Engineer: The target is an HTH cro/C1-type domain-containing protein: MAMKNSIRVQRAIKNITQAELASLVNVSRQTINTMESGKYIPSTVLSLKIAAIFGVSVEQVFELEEGD

The starting nanobody, numbered sequentially, is: QVQLQESGGGLVQPGGSLRLSCAASGFTSSGGIMSWVRQAPGEGREWVSDIFLNDDSTYYADSVKGRFTIARDNVKNTLYLLMDSLKSDDTAVYYCARKTADLRIDQLIDYWGQGTQVTVSS

Predicted structure:
């Protein structure tokens, strides 16, 4: 059960690749890829870093699903 | 206070080599992307090379691929551009840049150095 996210949409808005986002938050590109696919739930710290990169609230990027 | 300070520019003959350095200080984030960008007289800025700080992967513009090498020394907190087989087209001011997240203001920030002049005389 994975938390919903809009990372792919937010990256498109900022014109940032997966590799660039990974480097900005200091994780592997694969971590970003699995997160975007819903296979990886980021830590609170990582979630906050990602939202800061996009200049939006964490709730604009990540959303709980039914059953979480 | 974050700072980027380039050095190592100068006058060189075609076919020559130079090593540019960029001393970085004051950065608290471990992540980011560091870049070399150049500006020839009367031209816009042209991206030259990136290094990604998470894994040290490197990327080059086609115009410099095979001739220039980006590298960093994490102990000295210094970025390098090793330039070989220099051509007159490489004459420009070379800037060091770092794209970094500033979590206190929830922004991506681009930091720039002052630039160093490279002149290839032909």
């Amino acid at each position: 059960m994975a938390m919903k996210n809009s990372i792919r949409v937010q990256r498109a808005i900022k014109n940032i690749t997966q590799a660039e986002l990974a480097s900005l938050v200091n994780v592997s590109r694969q971590t970003i890829n699995t997160m975007e696919s819903g296979k990886y739930i980021p830590s609170t710290v990582l979630s906050l870093k990602i939202a800061a990169i996009f200049g939006v609230s964490v709730e604009q990027v990540f959303e709980l699903e039914e059953g979480d | 206070q974050v700072q980027l300070q380039e050095s190592g520019g100068g006058l060189v003959q075609p076919g020559g080599s130079l090593r540019l350095s960029c001393a970085a200080s004051g950065f608290t984030s471990s992540g980011g992307i560091m870049s070399w960008v150049r500006q020839a007289p009367g031209e816009g800025r042209e991206w030259v090379s990136d290094i990604f700080l998470n894994d040290d992967s490197t990327y080059y513009a086609d115009s410099v691929k095979g001739r220039f090498t980006i590298a960093r020394d994490n102990v000295k907190n210094t970025l390098y551009l090793l330039m070989d087989s220099l051509k007159s087209d490489d004459t420009a001011v070379y800037y060091c840049a770092r794209k970094t997240a500033d979590l206190r203001i929830d922004q991506l920030i681009d930091y720039w150095g002052q630039g160093t002049q490279v002149t290839v005389s032909s």

Analyst: All structures and binding effects here are computed estimates, untested by experiment.

Engineer: How do p.Thr100Gln and p.Asp106Leu fare in the binder's CDR3?

Analyst: Thr100 grazes target Leu24, and Asp106 rests against target Ala52. The candidate outperforms the start in silico and becomes the running best. Both contacts persist; leucine may suit Ala52's methyl group better than charged aspartate does, though neither mutation is tested alone.

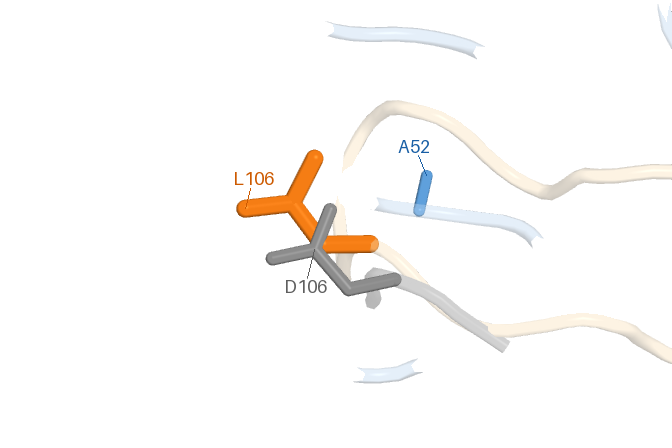
p.Asp106Leu beside target Ala52, with the old side chain gray, the new orange and the target blue. Throughout, dashed lines are the polar contacts of just the one model drawn; the text counts only contacts that most of the models share.

Engineer: What about adding p.Gln107Met and p.Leu108Ile?

Analyst: In CDR3, Gln107 skims target Ala52, while Leu108 lies against target Leu24 and Ile53. The pair is predicted to weaken binding. Met107 remains peripheral, and binder Ile108 and Ile33 both lose their packing against Leu24, suggesting that isoleucine's branching fits this hydrophobic patch less well.

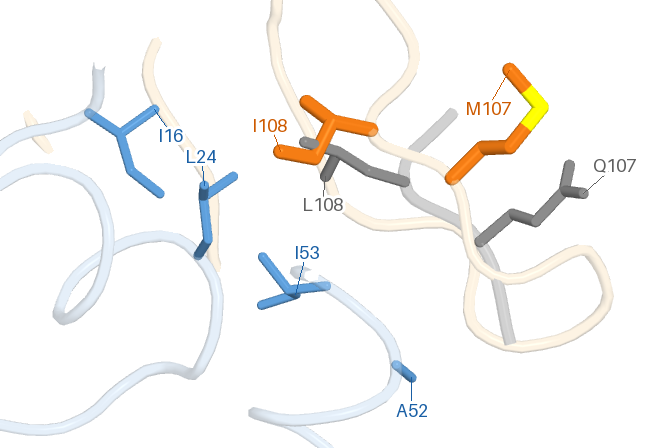
p.Leu108Ile and p.Gln107Met near target Leu24, Ala52 and Ile53.

Engineer: And p.Gly31Asn in CDR1, with p.Gln100Ala?

Analyst: Gly31 lightly touches target Ser23, Leu24 and Asn26; Gln100 brushes Leu24. This is predicted to be harmful. Ala100 still brushes Leu24 and Asn31 presses against Leu24 and Asn26, but binder Ser30 loses its hydrogen bond to Asn26, perhaps through crowding.

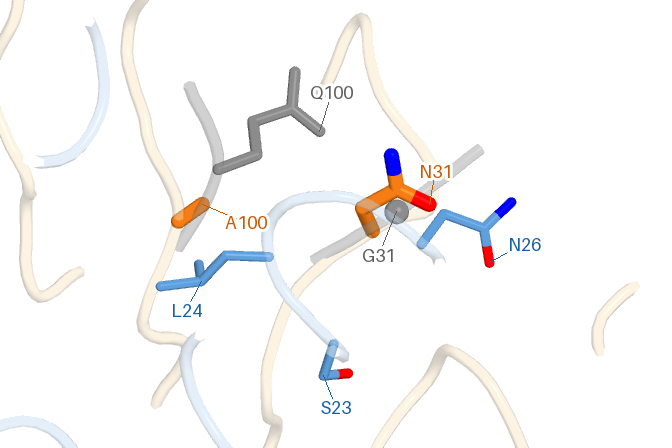
p.Gly31Asn and p.Gln100Ala near target Ser23, Leu24 and Asn26.

Engineer: What happens with p.Ile33Val and p.Gln107Glu?

Analyst: CDR1's Ile33 sits against target Glu20 and Leu24, while Gln107 hardly reaches target Ala52. The candidate underperforms in silico. Glu107 stays marginal and Val33 only grazes the target, so valine may be too short.

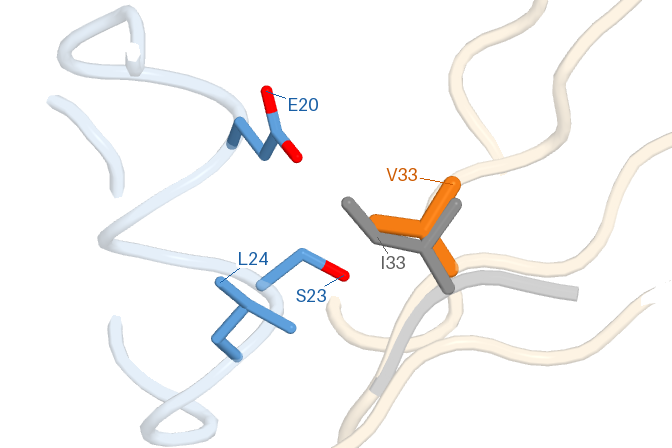
p.Ile33Val beside target Glu20, Ser23 and Leu24.

Engineer: How about p.Phe52Tyr with p.Ala101Leu?

Analyst: CDR2's Phe52 covers Ala19, Glu20 and Ser23 on a target helix; CDR3's Ala101 just reaches target Ile53. The pair is predicted to be beneficial and gives the new running best. Tyr52 keeps the ring's contacts, while Leu101 spans target Lys49, Ala52 and Ile53. That added nonpolar packing plausibly helps, although tyrosine may also contribute.

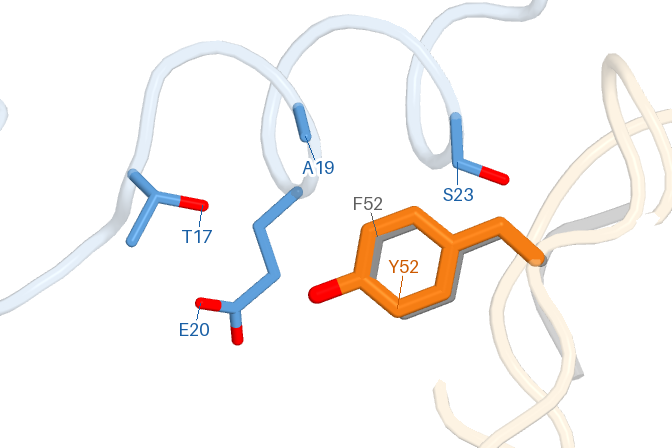
p.Phe52Tyr beside target Ala19, Glu20 and Ser23.

Engineer: What do p.Gly32Ser and p.Asn54Ile do?

Analyst: Gly32 in CDR1 and Asn54 in CDR2 hydrogen-bond to target Ser23, and Asn54 also to target Val27's backbone. The combination is predicted to be severely damaging. The binder's backbone bonds survive, and Ile54 contacts target Ser23, Asn26 and Val27, but it cannot make asparagine's side-chain bonds, a likely cost.

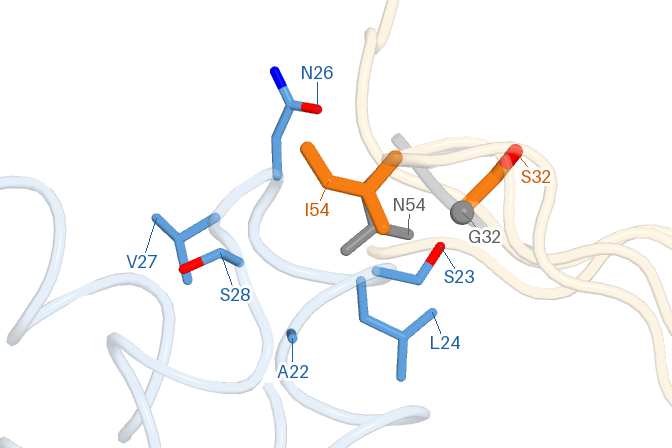
p.Asn54Ile and p.Gly32Ser near target Ser23, Asn26 and Val27.

Engineer: And p.Gly31Leu with p.Gln100Ser?

Analyst: Gly31 skims target Ser23 and Asn26, and Gln100 target Leu24. Binding is predicted to weaken sharply. Ser100 changes little, but Leu31 leans on Asn26, and binder Ser30, Gly32 and Leu53 each lose a hydrogen bond. Binder Asp50 also nears the like-charged target Glu20. Added bulk may displace the loops.

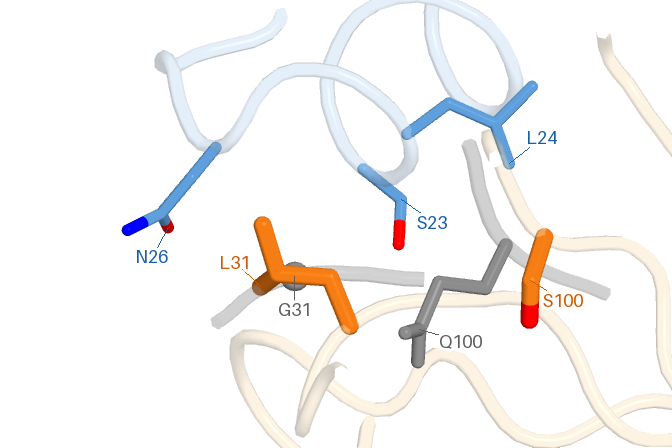
p.Gly31Leu and p.Gln100Ser near target Ser23, Leu24 and Asn26.

Engineer: What about p.Leu103Gln and p.Leu106Met in CDR3?

Analyst: These leucines meet target Lys49 and Ala52, respectively. The pair is predicted to be neutral, so the running best stands. Met106 retains its contact while Gln103 only brushes Lys49, suggesting that close packing at 103 is dispensable.

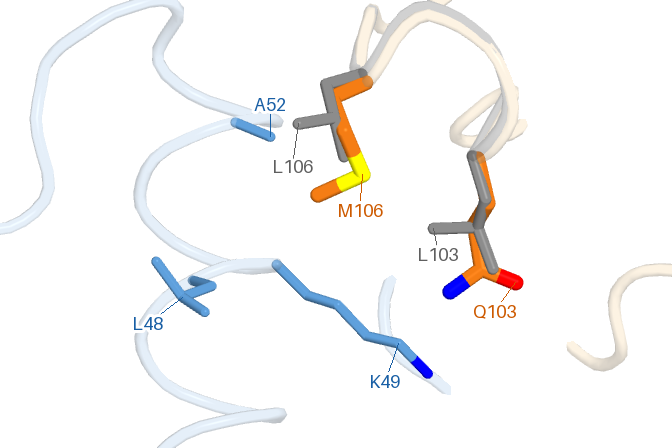
p.Leu106Met and p.Leu103Gln near target Leu48, Lys49 and Ala52.

Engineer: How do p.Gly32Val and p.Leu106Tyr compare?

Analyst: Gly32's backbone bonds to target Ser23, and Leu106 covers target Ala52. This candidate greatly underperforms in silico. Those contacts remain, but binder Leu103 loses its packing with target Lys49, as does Leu108 with target Ile53. Either larger residue might shift CDR3.

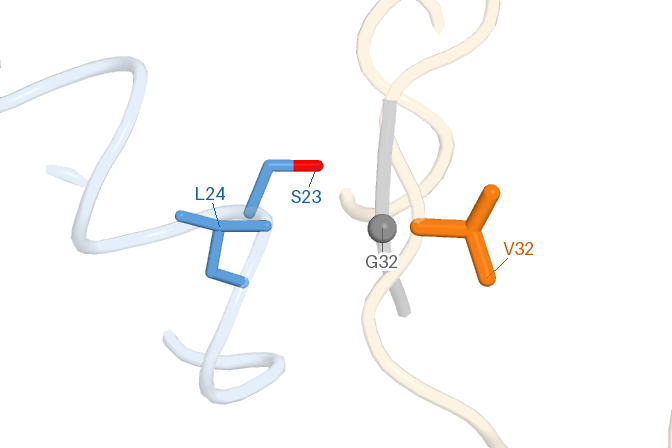
p.Gly32Val beside target Ser23 and Leu24.

Engineer: And p.Tyr52Asn with p.Leu108Tyr?

Analyst: Tyr52 lies across target Ala19, Glu20 and Ser23; Leu108 bridges target Leu24 and Ile53. The pair is predicted to be highly deleterious. No reliable bound arrangement emerges, so contacts cannot explain the result.

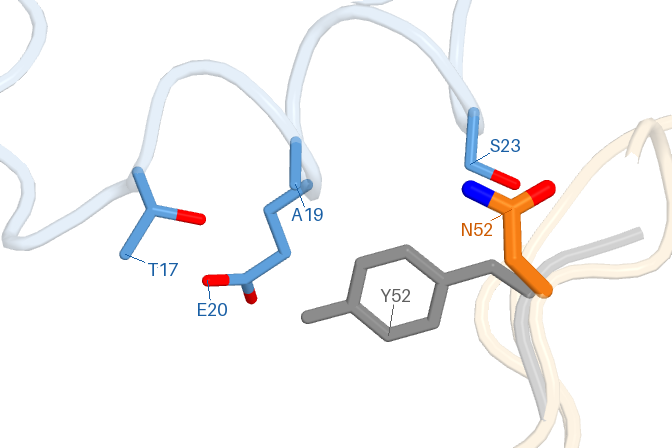
p.Tyr52Asn, overlaid on the earlier design's pose, near target Ala19, Glu20 and Ser23.

Engineer: What follows from p.Tyr52Val and p.Leu101Tyr?

Analyst: Tyr52 covers the helix around target Glu20, and Leu101 meets target Lys49, Ala52 and Ile53. These mutations are predicted to be very harmful. The binder's placement is uncertain, so lost ring packing or crowding at 101 is conjecture.

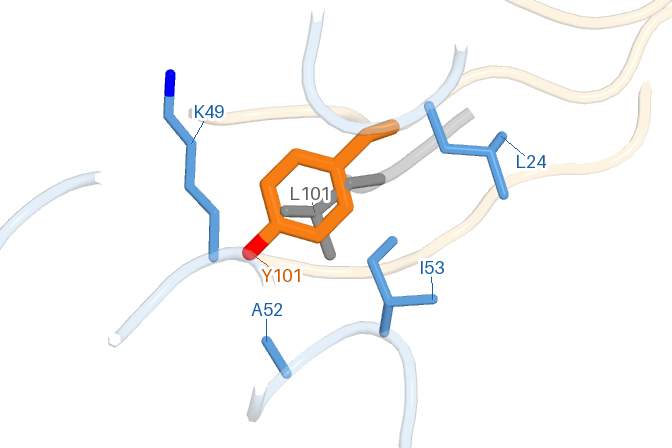
p.Leu101Tyr near target Lys49, Ala52 and Ile53.

Engineer: How about p.Ser30Thr with p.Tyr52Ser?

Analyst: CDR1's Ser30 hydrogen-bonds to target Asn26, while Tyr52 rests on target Ala19, Glu20 and Ser23. In silico, the candidate underperforms badly. Thr30 scarcely reaches Asn26. Ser52 bonds to Ser23, yet binder Gly32, Leu53 and Asn54 each lose a backbone bond there. The ring may help seat that network.

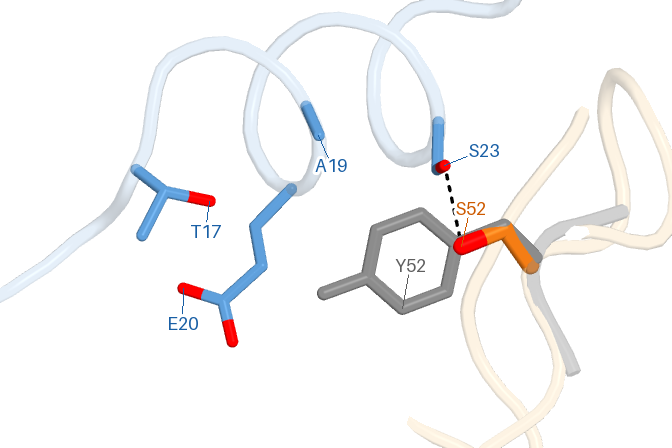
p.Tyr52Ser beside target Ala19, Glu20 and Ser23.

Engineer: And p.Gly31Thr with p.Leu101His?

Analyst: Gly31 grazes target Ser23 and Asn26; Leu101 spans target Lys49, Ala52 and Ile53. This is predicted to be strongly damaging. The model settles on no dependable pose, leaving the cause unresolved.

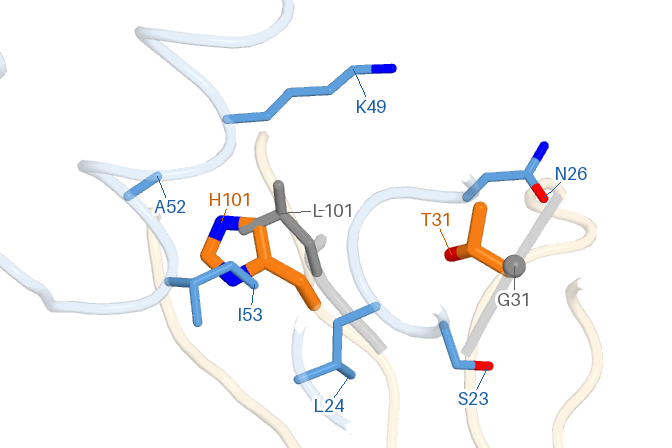
p.Leu101His and p.Gly31Thr near target Ser23, Asn26, Lys49 and Ile53.

Engineer: What about p.Asn54His and p.Lys99Ile?

Analyst: Asn54 bonds to target Ser23 and Val27, and CDR3's Lys99 lies against target Leu24. The pair is predicted to weaken binding greatly. His54 touches target Ala22 and still bonds to Ser23 but loses the Val27 bond, while Ile99 only skims Leu24. Either loss could matter.

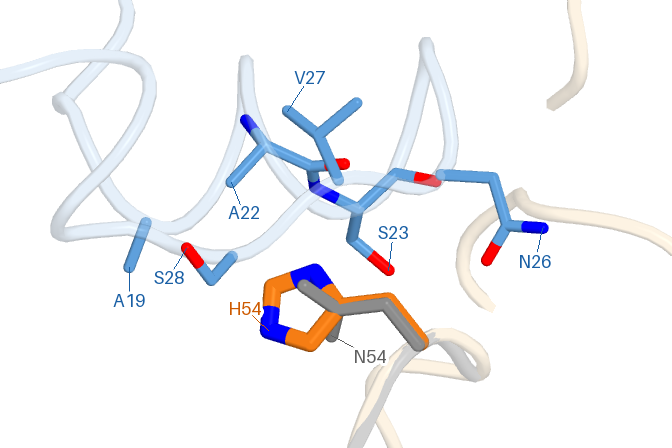
p.Asn54His beside target Ala22, Ser23 and Val27.

Engineer: How do p.Gly31Glu and p.Leu106Trp fare?

Analyst: Gly31 brushes target Ser23 and Asn26; Leu106 sits on target Ala52. The candidate underperforms by a wide margin in silico. Glu31 meets target Leu24 and Asn26 and forms a salt bridge with target Lys49, while Trp106 covers target Leu48 and Ala52. However, binder Leu108 loses its packing with target Ile53, so the extra bulk may disturb the existing fit.

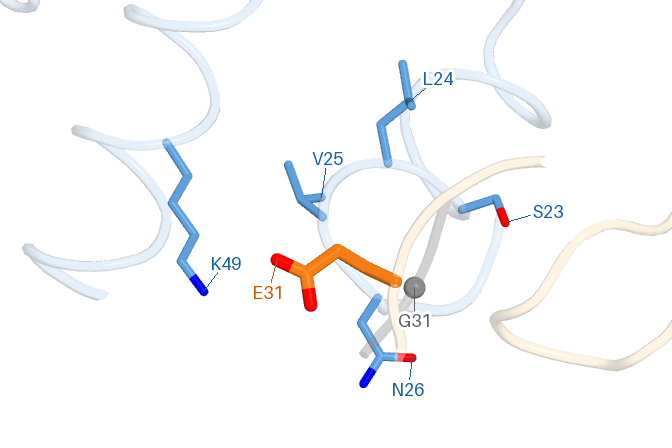
p.Gly31Glu near target Leu24, Asn26 and Lys49.

Engineer: And p.Ile33Thr with p.Leu101Lys?

Analyst: Ile33 contacts target Glu20 and Leu24, and Leu101 target Lys49, Ala52 and Ile53. The combination is predicted to be highly deleterious. Without a trustworthy pose, lost hydrophobic contact and repulsion from Lys49 are only possibilities.

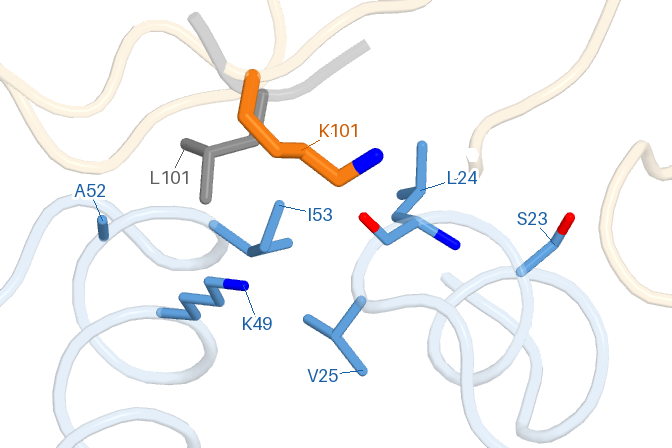
p.Leu101Lys, overlaid on the earlier design's pose, near target Lys49, Ala52 and Ile53.

Engineer: What do p.Ile33Pro and p.Leu106His do?

Analyst: Ile33 adjoins target Glu20 and Leu24, and Leu106 target Ala52. Replacing both is predicted to be very harmful. The complex is too uncertain to interpret, though proline could distort CDR1's backbone.

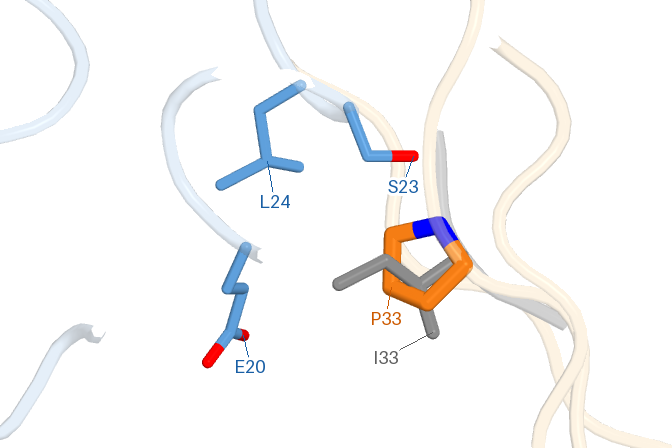
p.Ile33Pro near target Glu20, Ser23 and Leu24.

Engineer: How about p.Gly31Ile with p.Tyr52Ser?

Analyst: Gly31 skims target Ser23 and Asn26; Tyr52 covers target Ala19, Glu20 and Ser23. Binding is predicted to weaken substantially. Ile31 meets Asn26, and binder Ser52 and Asn54 gain bonds to Ser23, but binder Ser30 and Gly32 lose their hydrogen bonds and Asp50 approaches target Glu20. The new contacts apparently cannot compensate.

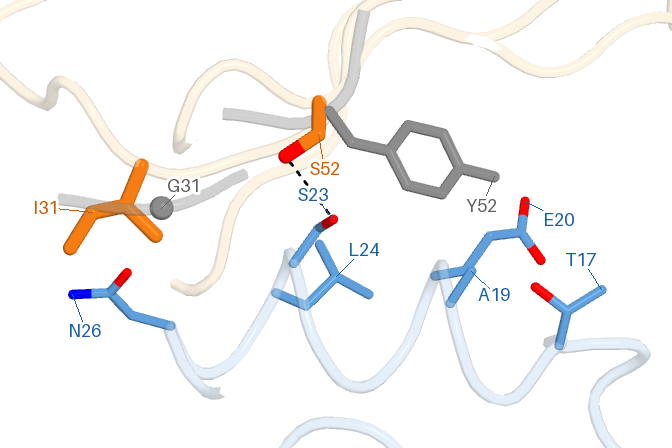
p.Tyr52Ser and p.Gly31Ile near target Glu20, Ser23 and Asn26.

Engineer: Which candidate is best overall?

Analyst: The one carrying p.Phe52Tyr, p.Thr100Gln, p.Ala101Leu and p.Asp106Leu. It far outperforms the start in silico, with moderate confidence in its modeled interface: QVQLQESGGGLVQPGGSLRLSCAASGFTSSGGIMSWVRQAPGEGREWVSDIYLNDDSTYYADSVKGRFTIARDNVKNTLYLLMDSLKSDDTAVYYCARKQLDLRILQLIDYWGQGTQVTVSS

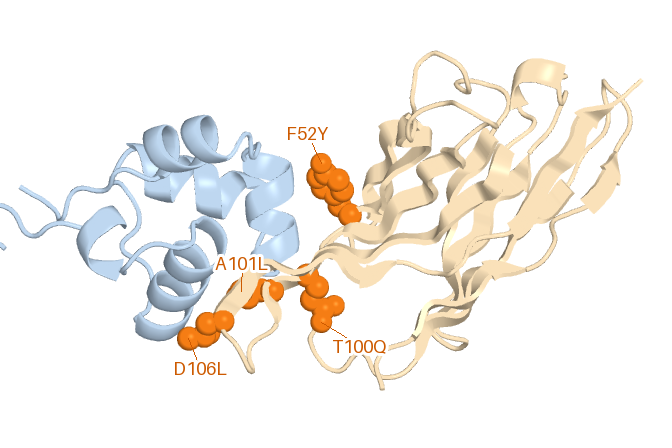
The final complex, with the target pale blue, the binder pale orange and side chains differing from the start as orange spheres.

Engineer: What does this target want from a binder?

Analyst: The predictions favor hydrogen bonds centered on target Ser23, made by the backbones of binder Gly32 and Leu53 and by Asn54, which also reaches target Val27. Binder Ser30 adds a bond to target Asn26. Alongside, they favor an aromatic ring at binder position 52, isoleucine at 33 and lysine's long chain at 99. Binder leucines at 101, 106 and 108 suit the nonpolar patch of target Leu24, Ala52 and Ile53, and methionine at 106 with glutamine at 103 is predicted to be tolerated.

Because mutations come in pairs, individual preferences remain inferences. Still, the predictions argue against replacing the binder's glycines at 31 and 32, shrinking 33 or 52, or putting rings or charges at 101, 106 or 108. New contacts appear to help only when the existing fit survives.